Q: The target is a thermonuclease family protein from Desulfovibrio, possibly just one domain of it: MQVRGLRDGVTRSVRVYGVDCPELRQPFGPEARAVTETLLRGRVVQVIPTASRRSYRREVAGVVLLDDMIVLQDALVSAGLAWVDNRFCRLAVCDLWRQHQADARMARRGLWAAENPVPPWQWRKMRRHARAGTREPAATGEAPQKRKMNR

The starting antibody Fv, numbered sequentially along each chain, is: VH: EVQLVESGGGLVQPGGSLRLSCVASGFTVIRSTMNWVRQAPGKGLEWLSYISLQDGYTYYADSVKGRFTISRDNAKNSMYLQMNSLRAEDTAVYYCVRYVVYRDRSGNLIFSYSWGQGTLVTVSS VL: DIVMTQSPLSLPVTPGEPASISCRSSQSLLLFFYNYLDWYLQKPGQSPQLLIYLASNRASGVPDRFSGSGSGTDFTLKISRVEAEDVGVYYCMQSYEGRTFGQGTRLEIK

Modelled complex:
Amino acid sequence: MQVRGLRDGVTRSVRVYGVDCPELRQPFGPEARAVTETLLRGRVVQVIPTASRRSYRREVAGVVLLDDMIVLQDALVSAGLAWVDNRFCRLAVCDLWRQHQADARMARRGLWAAENPVPPWQWRKMRRHARAGTREPAATGEAPQKRKMNR
Amino acid sequence: EVQLVESGGGLVQPGGSLRLSCVASGFTVIRSTMNWVRQAPGKGLEWLSYISLQDGYTYYADSVKGRFTISRDNAKNSMYLQMNSLRAEDTAVYYCVRYVVYRDRSGNLIFSYSWGQGTLVTVSS
Amino acid sequence: DIVMTQSPLSLPVTPGEPASISCRSSQSLLLFFYNYLDWYLQKPGQSPQLLIYLASNRASGVPDRFSGSGSGTDFTLKISRVEAEDVGVYYCMQSYEGRTFGQGTRLEIK
């Protein structure tokens, strides 16, 4: 995600803290991207840098606030368009996002409508081994226990 | 009614091990963040560990990391704390704590905590 | 690590009089609209109980003589009229990242 500073006009690369969206070629990937773009359009974006880990990547992770009202992570997770990434989501607000993820799963919203949704980190691994556009494996419905910070 | 009952405390020698249990009723442990908090005699409170709702992500304070392990058994609606390599400074009352956060109908953020009665662990020769 | 500092550590109070406890954090606890600071009371022989969450919200069943205020790094718990049942140790706790308690403030009746 890239944002432009209102005061200096400089475009900055920001990783959306604590959540992982489906890849563009993954089921619900286009929907997640479209919703994100719609939420960002015409709104004032404030990025709160987290004090969380700078992993192997140089990206600065942030909590994204839109119009001082909407937390992007919360909107995506609640709609079933993102997974909480437990390896990196350590702020107290993550507990709310985990609750909303559980609610979205119970209500079968978005990606949770699928019987065995494939997490983005597993999808990226499968795509690297891609053979003739093979479908994802028939998963047991288990949620991922960890994710890479990767879009 | 939400209830949390700790058990498994007792006297143990330094270097020993002990397993604490927390049996929950009135809610399911998989749907809450479950925590261990301790209080040494005459001292303040220390938040030790938690296991997150649903996905079961675990956190440990530096004072216990590598020695203590939090876990849960959803079928028994229970949470556990395995304590290894115990030291005298681990002597404390250990509390099981349920944590939930939600929004009410007006959109206000609500925190709710439920505490057990505690179980005493004494590490002494 | 976020360090929480309470003042005073001991607070003798005459019944019916107000009491005030200060809590300071080593970094801001404000994220968007919320200050991630909670207050607990531990009465003698009991488990801790939540009084105030998110700096200013009274937990269910907590009398309105208890109030919380503050933002960022500086927070205050006030009791408008201390009653005998208010005796115990008061802790602030940050919940911004992980959880860290202050040292505690022992409230006693003179």
């Amino acid at each position: 995600m890239q944002v432009r500073g209102l005061r200096d006009g400089v475009t900055r690369s920001v990783r959306v803290y604590g959540v992982d969206c489906p890849e563009l070629r993954q089921p619900f990937g286009p929907e997640a991207r479209a919703v994100t773009e719609t939420l960002l359009r015409g709104r004032v974006v404030q990025v709160i840098p987290t004090a969380s880990r700078r992993s192997y990547r140089r990206e600065v992770a942030g909590v994204v606030l839109l119009d001082d009202m909407i937390v992007l992570q919360d909107a995506l997770v609640s709609a079933g368009l993102a997974w909480v990434d437990n390896r990196f989501c350590r702020l107290a607000v993550c507990d709310l996002w985990r609750q909303h993820q559980a609610d979205a799963r119970m209500a079968r919203r978005g990606l949770w409508a699928a019987e065995n949704p494939v997490p983005p980190w597993q999808w990226r691994k499968m795509r690297r081994h891609a053979r003739a556009g093979t479908r994802e494996p028939a998963a047991t419905g288990e949620a991922p226990q960890k994710r890479k910070m990767n879009r | 009614e939400v209830q949390l009952v700790e058990s498994g405390g007792g006297l143990v020698q330094p270097g020993g091990s002990l397993r604490l249990s927390c049996v929950a009723s009135g809610f399911t442990v998989i749907r809450s963040t479950m925590n261990w908090v301790r209080q040494a005699p005459g001292k303040g409170l220390e938040w030790l560990s938690y296991i997150s709702l649903q996905d079961g992500y675990t956190y440990y304070a530096d004072s216990v990391k590598g020695r203590f392990t939090i876990s849960r058994d959803n079928a028994k609606n229970s949470m556990y704390l395995q304590m290894n390599s115990l030291r005298a400074e681990d002597t404390a009352v250990y509390y099981c704590v349920r944590y939930v956060v939600y929004r009410d109908r007006s959109g206000n953020l609500i925190f709710s905590y439920s505490w057990g009665q505690g179980t005493l662990v004494t590490v002494s020769s | 690590d976020i360090v929480m500092t309470q003042s005073p550590l001991s607070l003798p109070v005459t019944p019916g009089e107000p009491a005030s406890i200060s809590c300071r954090s080593s970094q801001s606890l404000l994220l968007f609209f919320y200050n991630y600071l909670d207050w607990y009371l531990q009465k003698p022989g009991q488990s801790p109980q939540l009084l105030i969450y998110l700096a200013s919200n009274r937990a269910s069943g907590v009398p309105d003589r208890f109030s919380g205020s503050g933002s960022g790094t500086d927070f205050t718990l006030k009791i408008s009229r201390v009653e005998a049942e208010d005796v115990g140790v008061y802790y602030c706790m940050q919940s911004y990242e992980g959880r860290t308690f202050g040292q505690g403030t022992r409230l006693e009746i003179k």

A: All structures here are models, and every effect on binding is a prediction drawn from them, not a measurement.

Q: What happens with heavy-chain Arg31→Asn, Ser52→Gln, Asp55→Gln and Tyr102→Ile?

A: Predicted affinity falls sharply, so the starting design remains the parent. The variant has no reliable pose. In the parent, three of these residues only graze the target, while Asp55 in CDR-H2 hydrogen-bonds to target Asn86 and Gln101. A longer, neutral glutamine may not preserve those bonds, but any of the four swaps could contribute.

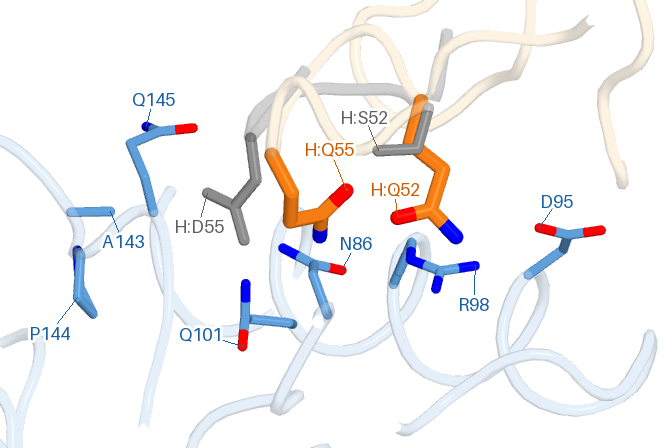
Heavy-chain Asp55→Gln and Ser52→Gln are overlaid on the parent's pose near target Asn86, Arg98 and Gln101, with old side chains gray, new ones orange and target residues blue. The close-ups each come from a single predicted structure, whose polar contacts are dashed; the text goes by what most predictions agree on, which may be fewer bonds.

Q: What about heavy-chain Leu53→Pro, Arg103→Lys, Leu109→Ile and Phe111→Arg?

A: This is a better predicted binder, and it becomes the parent. Lys103 in CDR-H3 forms a salt bridge with target Asp74 and rests against Leu96, both of which the arginine only brushed. Position 53 shifts along a target helix, from Arg98 and Gln99 to Gln99 and Ala102. Nearby, heavy-chain Arg31 gains a backbone hydrogen bond to target Gln99 and contact with Met106, and heavy-chain Gln54 reaches target Ala102.

Neither Ile109 nor Arg111 holds a steady contact, and light-chain Leu31 loses target Ile48. The salt bridge and broader helix contact plausibly explain the gain, though no swap is isolated.

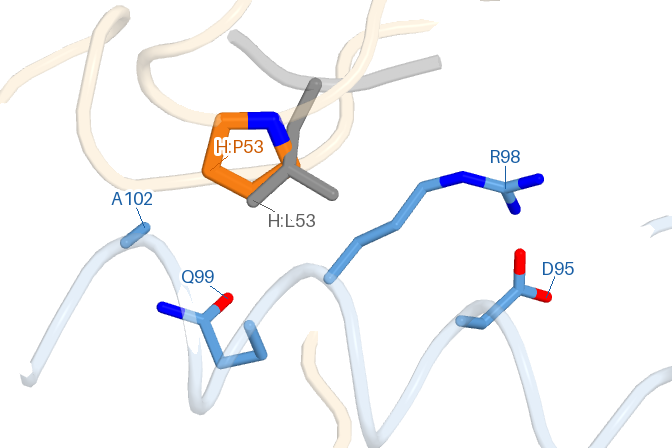
Heavy-chain Leu53→Pro is shown with target Asp95, Arg98, Gln99 and Ala102.

Q: How does heavy-chain Tyr57→Ser fare with light-chain Tyr36→Ala?

A: It scores far below the parent and is set aside. Tyr57 lies against target Asn86 and Arg98, and Tyr36 covers target Ala92. Such small replacements probably leave gaps at both sites, although no dependable pose emerges to show it.

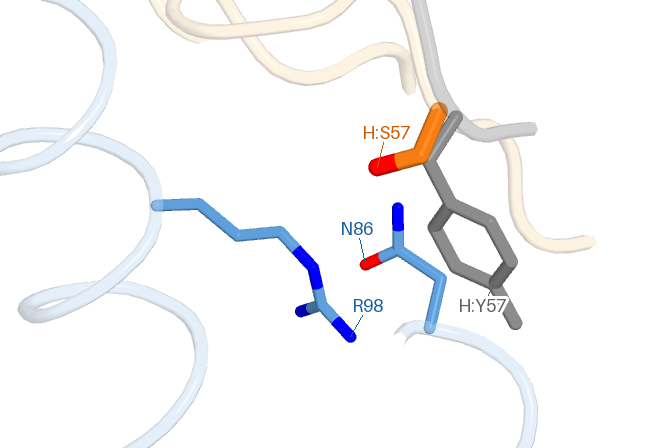
Heavy-chain Tyr57→Ser is overlaid on the parent's pose beside target Asn86 and Arg98.

Q: And heavy-chain Ser52→Ala, Pro53→Arg and Tyr99→Ala, with light-chain Tyr96→Phe?

A: The predicted loss is large, the pose is uncertain, and the parent stays. Alanine removes the Tyr99 ring that meets target Asp95, while arginine puts a long, charged side chain where proline fits against the target helix. Either could be costly. Phenylalanine looks milder, since it could in principle keep Tyr96's contact with target Leu91 and its backbone hydrogen bond to Ala92.

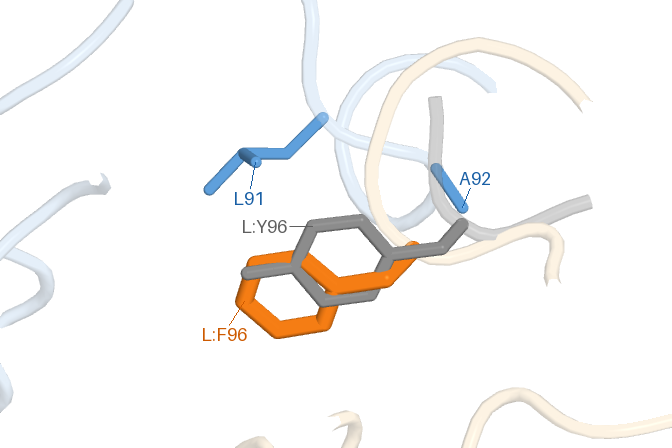
Light-chain Tyr96→Phe is shown with target Leu91 and Ala92.

Q: What comes of heavy-chain Ser32→Met, Tyr57→Ser and Tyr102→His, plus light-chain Tyr36→Met?

A: The variant is a much poorer predicted binder, with no trustworthy pose, and is dropped. Ser32 and Tyr102 make only glancing contact in the parent. The tyrosines facing target Asn86 and Ala92 are again removed together, which suggests that at least one matters without revealing which.

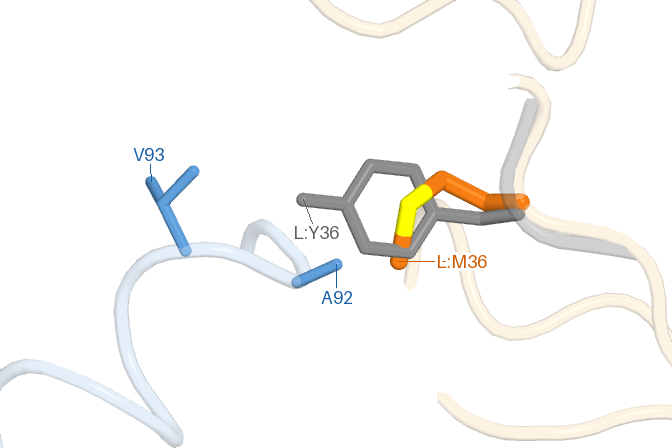
Light-chain Tyr36→Met is overlaid on the parent's pose near target Ala92 and Val93.

Q: Suppose the heavy chain takes Pro53→Val, Gln54→Asp, Lys103→Ser and Arg111→Glu?

A: Predicted affinity is about level, so the parent is kept. Asp54 trades contact with target Ala102 and Met106 for a salt bridge to Arg105. Val53 meets target Arg98, and heavy-chain Gly56 gains a backbone hydrogen bond to target Asn86. In exchange, the salt bridge to target Asp74 disappears, as do the hydrogen bonds from heavy-chain Arg31 and Asp55. Position 111 still has no steady contact. Gains and losses appear to cancel, so those polar bonds seem replaceable.

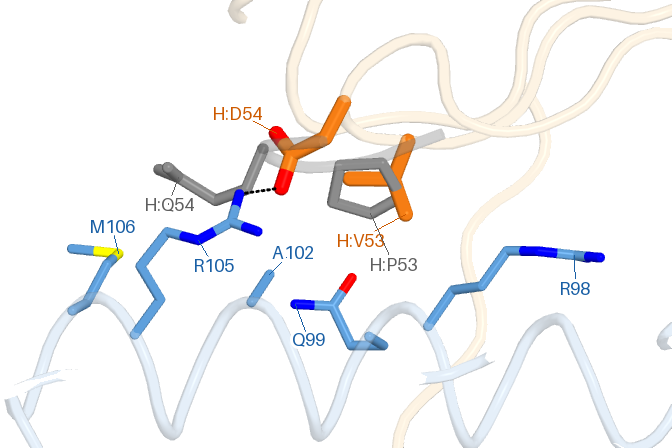
Heavy-chain Gln54→Asp and Pro53→Val are shown with target Arg98, Ala102, Arg105 and Met106.

Q: Where do heavy-chain Pro53→Thr and Asp55→Asn lead, alongside light-chain Ser95→Met and Gly98→Arg?

A: They lead to a steep predicted loss and are not kept. Asparagine removes the charge from the residue that bonds to target Asn86 and Gln101, and threonine frees a backbone that proline constrains. In CDR-L3, two small residues that skim target Ala92 and Arg90 become bulky, possibly crowding the target or repelling its arginine. Without a credible pose, the cause stays open.

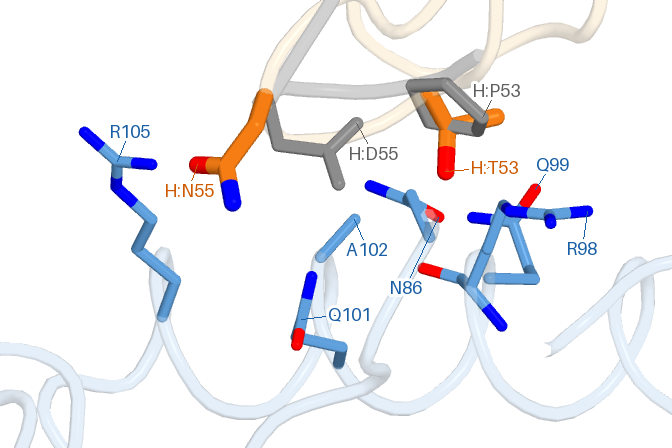
Heavy-chain Asp55→Asn and Pro53→Thr are overlaid on the parent's pose near target Asn86, Gln99, Gln101 and Ala102.

Q: What is the effect of heavy-chain Tyr50→Gly, Ser52→Gln and Pro53→Arg with light-chain Tyr96→Met?

A: This step scores far below the parent, which stands. The model cannot place the variant with confidence. Tyr50 and Ser52 sit at the edge of contact with target Arg98, so an arginine beside them may bring like charges together. Methionine also removes the ring lying on target Leu91.

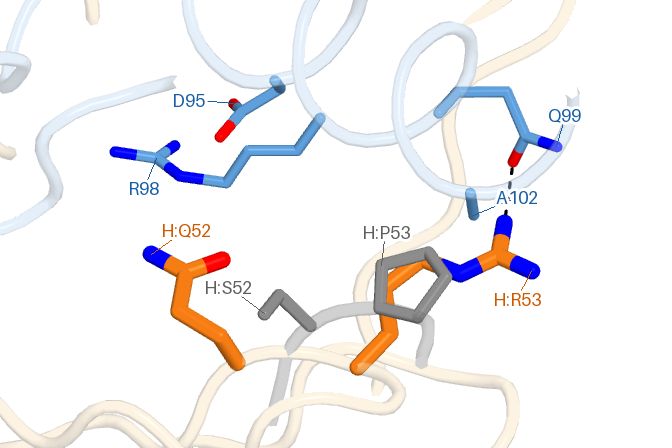
Heavy-chain Pro53→Arg and Ser52→Gln are shown with target Asp95, Arg98, Gln99 and Ala102.

Q: How about heavy-chain Asp55→Asn with light-chain Phe32→Ser?

A: Predicted affinity falls, and the pair is discarded. Asn55 loses the bonds to target Asn86 and Gln101 and has no lasting contact. Phe32 in CDR-L1 covers a hydrophobic patch of target Ile48, Val63 and Val93, whereas the small, polar serine only grazes Ile48. Both losses probably count.

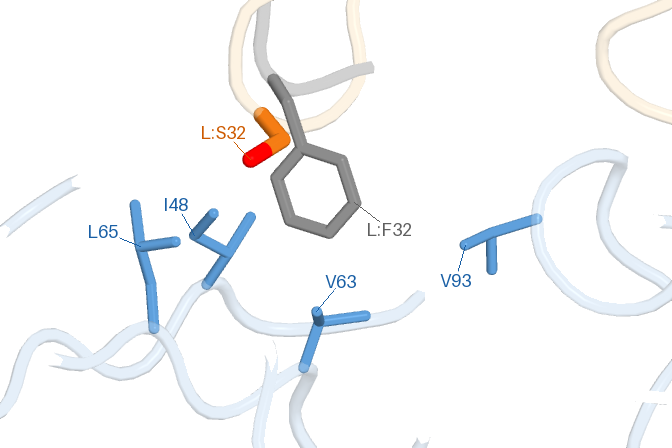
Light-chain Phe32→Ser is shown with target Ile48, Val63, Leu65 and Val93.

Q: And heavy-chain Gln54→Met with light-chain Phe32→Leu?

A: That is a predicted gain, and the variant becomes the parent. Met54 keeps target Ala102 and Met106 and adds Arg105. Its flexible, nonpolar side chain may suit this helix face better than an amide does. Leu32 gives up target Val93 but holds Ile48 and Val63 on the target's strands, so the patch apparently needs no aromatic ring. The two swaps' shares cannot be separated.

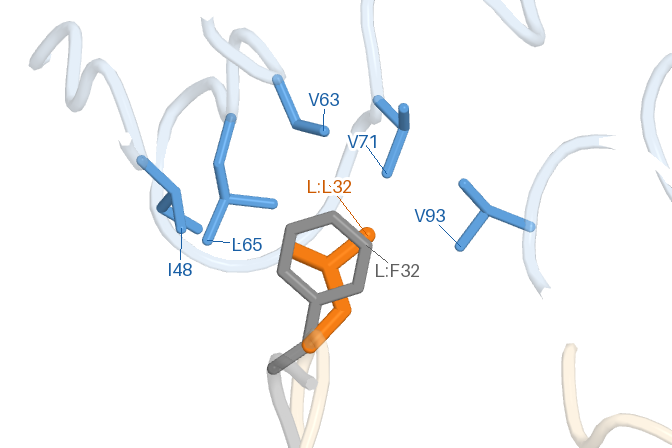
Light-chain Phe32→Leu is shown with target Ile48, Val63, Leu65, Val71 and Val93.

Q: What follows from heavy-chain Pro53→Tyr and Asp55→Thr, with light-chain Leu32→Tyr and Tyr96→Ile?

A: A large predicted loss follows, so the parent is unchanged. No pose is convincing, but all four swaps alter established contacts. Tyr53 may be too big against target Gln99 and Ala102, Thr55 may fall short of Asn86 and Gln101, Tyr32 brings a hydroxyl to the hydrophobic patch, and Ile96 offers Leu91 no ring.

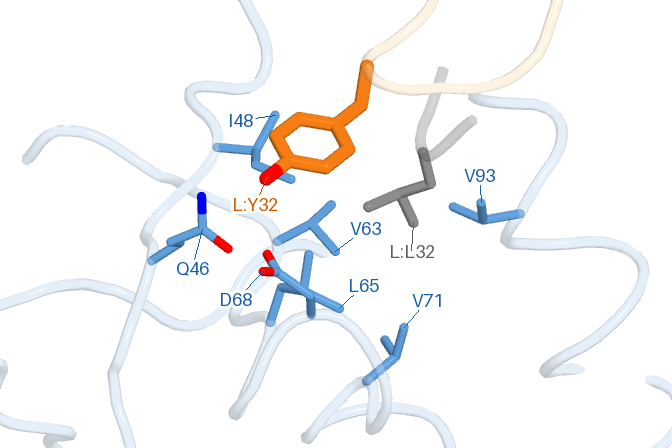
Light-chain Leu32→Tyr is overlaid on the parent's pose near target Ile48, Val63, Leu65 and Val71.

Q: How do heavy-chain Arg31→Leu, Ser32→Gly, Pro53→Val and Lys103→Arg compare?

A: They make a poorer predicted binder and are not carried forward. Arg103 touches target Leu96 but, despite its charge, lacks lysine's salt bridge to Asp74. Leu31 still meets target Gln99 but loses the hydrogen bond and the Met106 contact, while Gly32 and Val53 have no steady partner. Heavy-chain Met54 and Asp55 also lose target Met106 and Gln101, respectively. New CDR-L1 contacts with target Leu65, Asp68 and Val71 apparently do not compensate.

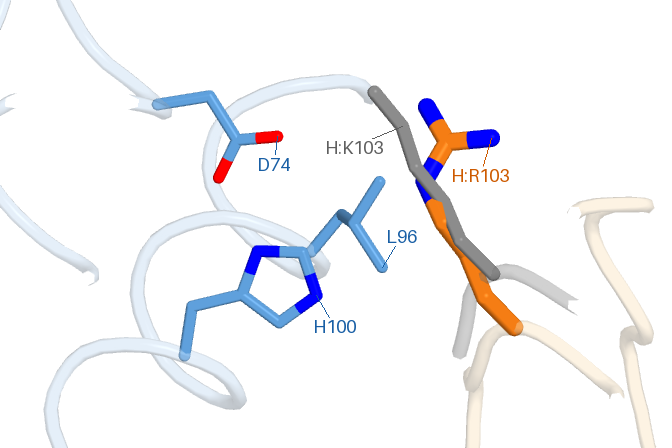
Heavy-chain Lys103→Arg is shown with target Asp74, Leu96 and His100.

Q: What about heavy-chain Arg31→Pro and Tyr57→Phe, plus light-chain Tyr36→Leu and Tyr96→Phe?

A: Predicted affinity drops a long way, and the parent stays. The antibody adopts a different pose: Phe57 meets target Arg41, Leu36 meets Arg43, Phe96 brushes Thr38, and Pro31 has no steady contact. The swaps may weaken the original site enough that the model places the antibody elsewhere, so these new contacts are no sign of a better fit.

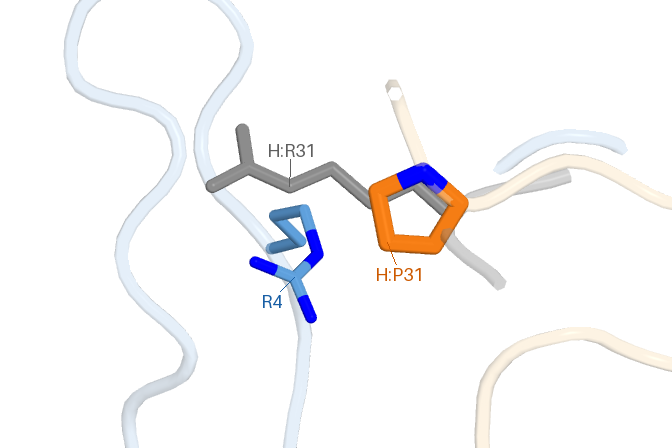
Heavy-chain Arg31→Pro is shown near target Arg4, with the parent overlaid on the new pose.

Q: What does heavy-chain Tyr50→Asp do with light-chain Ser95→Tyr?

A: It scores about even with the parent, which is retained. Position 50 loses a faint contact with target Arg98, and its new negative charge forms no salt bridge. Tyr95 only skims target Ala92, as serine does, and light-chain Leu32 adds target Leu65. Both swapped positions seem peripheral.

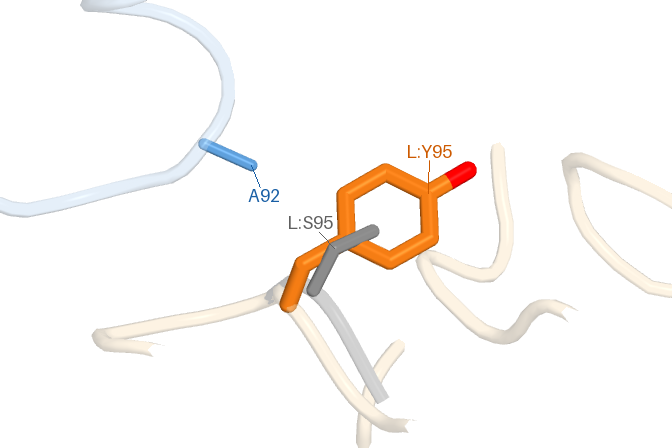
Light-chain Ser95→Tyr is shown beside target Ala92.

Q: And heavy-chain Tyr99→Arg and Lys103→Trp, with light-chain Tyr96→Thr and Glu97→Trp?

A: The result is a far poorer predicted binder with no reliable pose, and it is dropped. Trp103 cannot form a salt bridge with target Asp74. Arg99 could in principle pair with target Asp95, but light-chain Arg99 already does. Thr96 and Trp97 reshape the surface that meets target Arg90 and Leu91. Any of these might explain the loss.

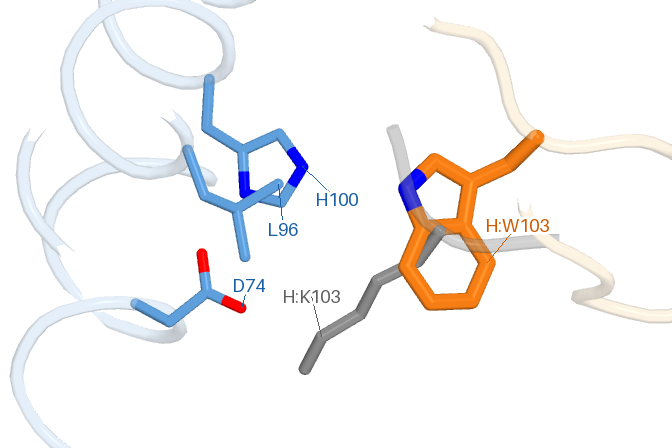
Heavy-chain Lys103→Trp is overlaid on the parent's pose near target Asp74, Leu96 and His100.

Q: Which design is best overall?

A: The current parent scores far above the start and has a confidently modeled interface. It carries heavy-chain Leu53→Pro, Gln54→Met, Arg103→Lys, Leu109→Ile and Phe111→Arg, plus light-chain Phe32→Leu.

Its sequence is: VH: EVQLVESGGGLVQPGGSLRLSCVASGFTVIRSTMNWVRQAPGKGLEWLSYISPMDGYTYYADSVKGRFTISRDNAKNSMYLQMNSLRAEDTAVYYCVRYVVYKDRSGNIIRSYSWGQGTLVTVSS VL: DIVMTQSPLSLPVTPGEPASISCRSSQSLLLLFYNYLDWYLQKPGQSPQLLIYLASNRASGVPDRFSGSGSGTDFTLKISRVEAEDVGVYYCMQSYEGRTFGQGTRLEIK

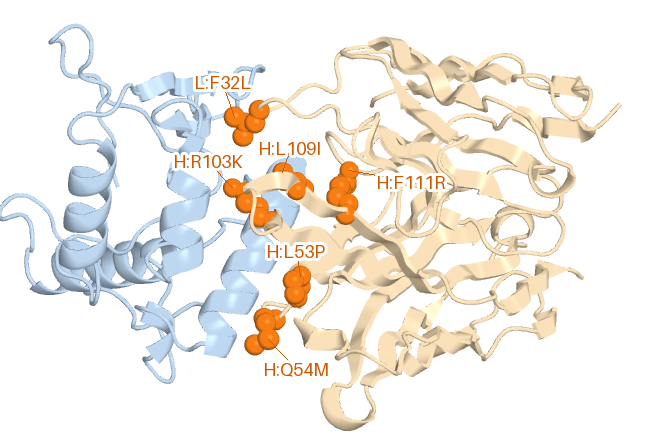
The final complex shows the target in pale blue, the binder in pale orange and side chains that differ from the start as orange spheres.

Q: What does this target want from a binder?

A: Along the target helix from Gln99 to Met106, the predictions favor heavy-chain Arg31, a compact Pro53 and a nonpolar Met54, with Asp55 bonding to target Asn86 and Gln101. Target Asp74 and Asp95 take positive partners in heavy-chain Lys103 and light-chain Arg99. Hydrophobic heavy-chain Val101 and Ile109 cover target Leu96 in this design, and light-chain Leu31, Leu32 and Phe33 cover target Ile48, Val63, Leu65, Leu91 and Val93.

The predictions also favor keeping the tyrosines at heavy-chain 57 and 99 and light-chain 36 and 96. They disfavor bulky residues at heavy-chain 53, replacing heavy-chain Asp55, and polar residues at light-chain 32. Each of these lessons is inferred from swaps made in combination.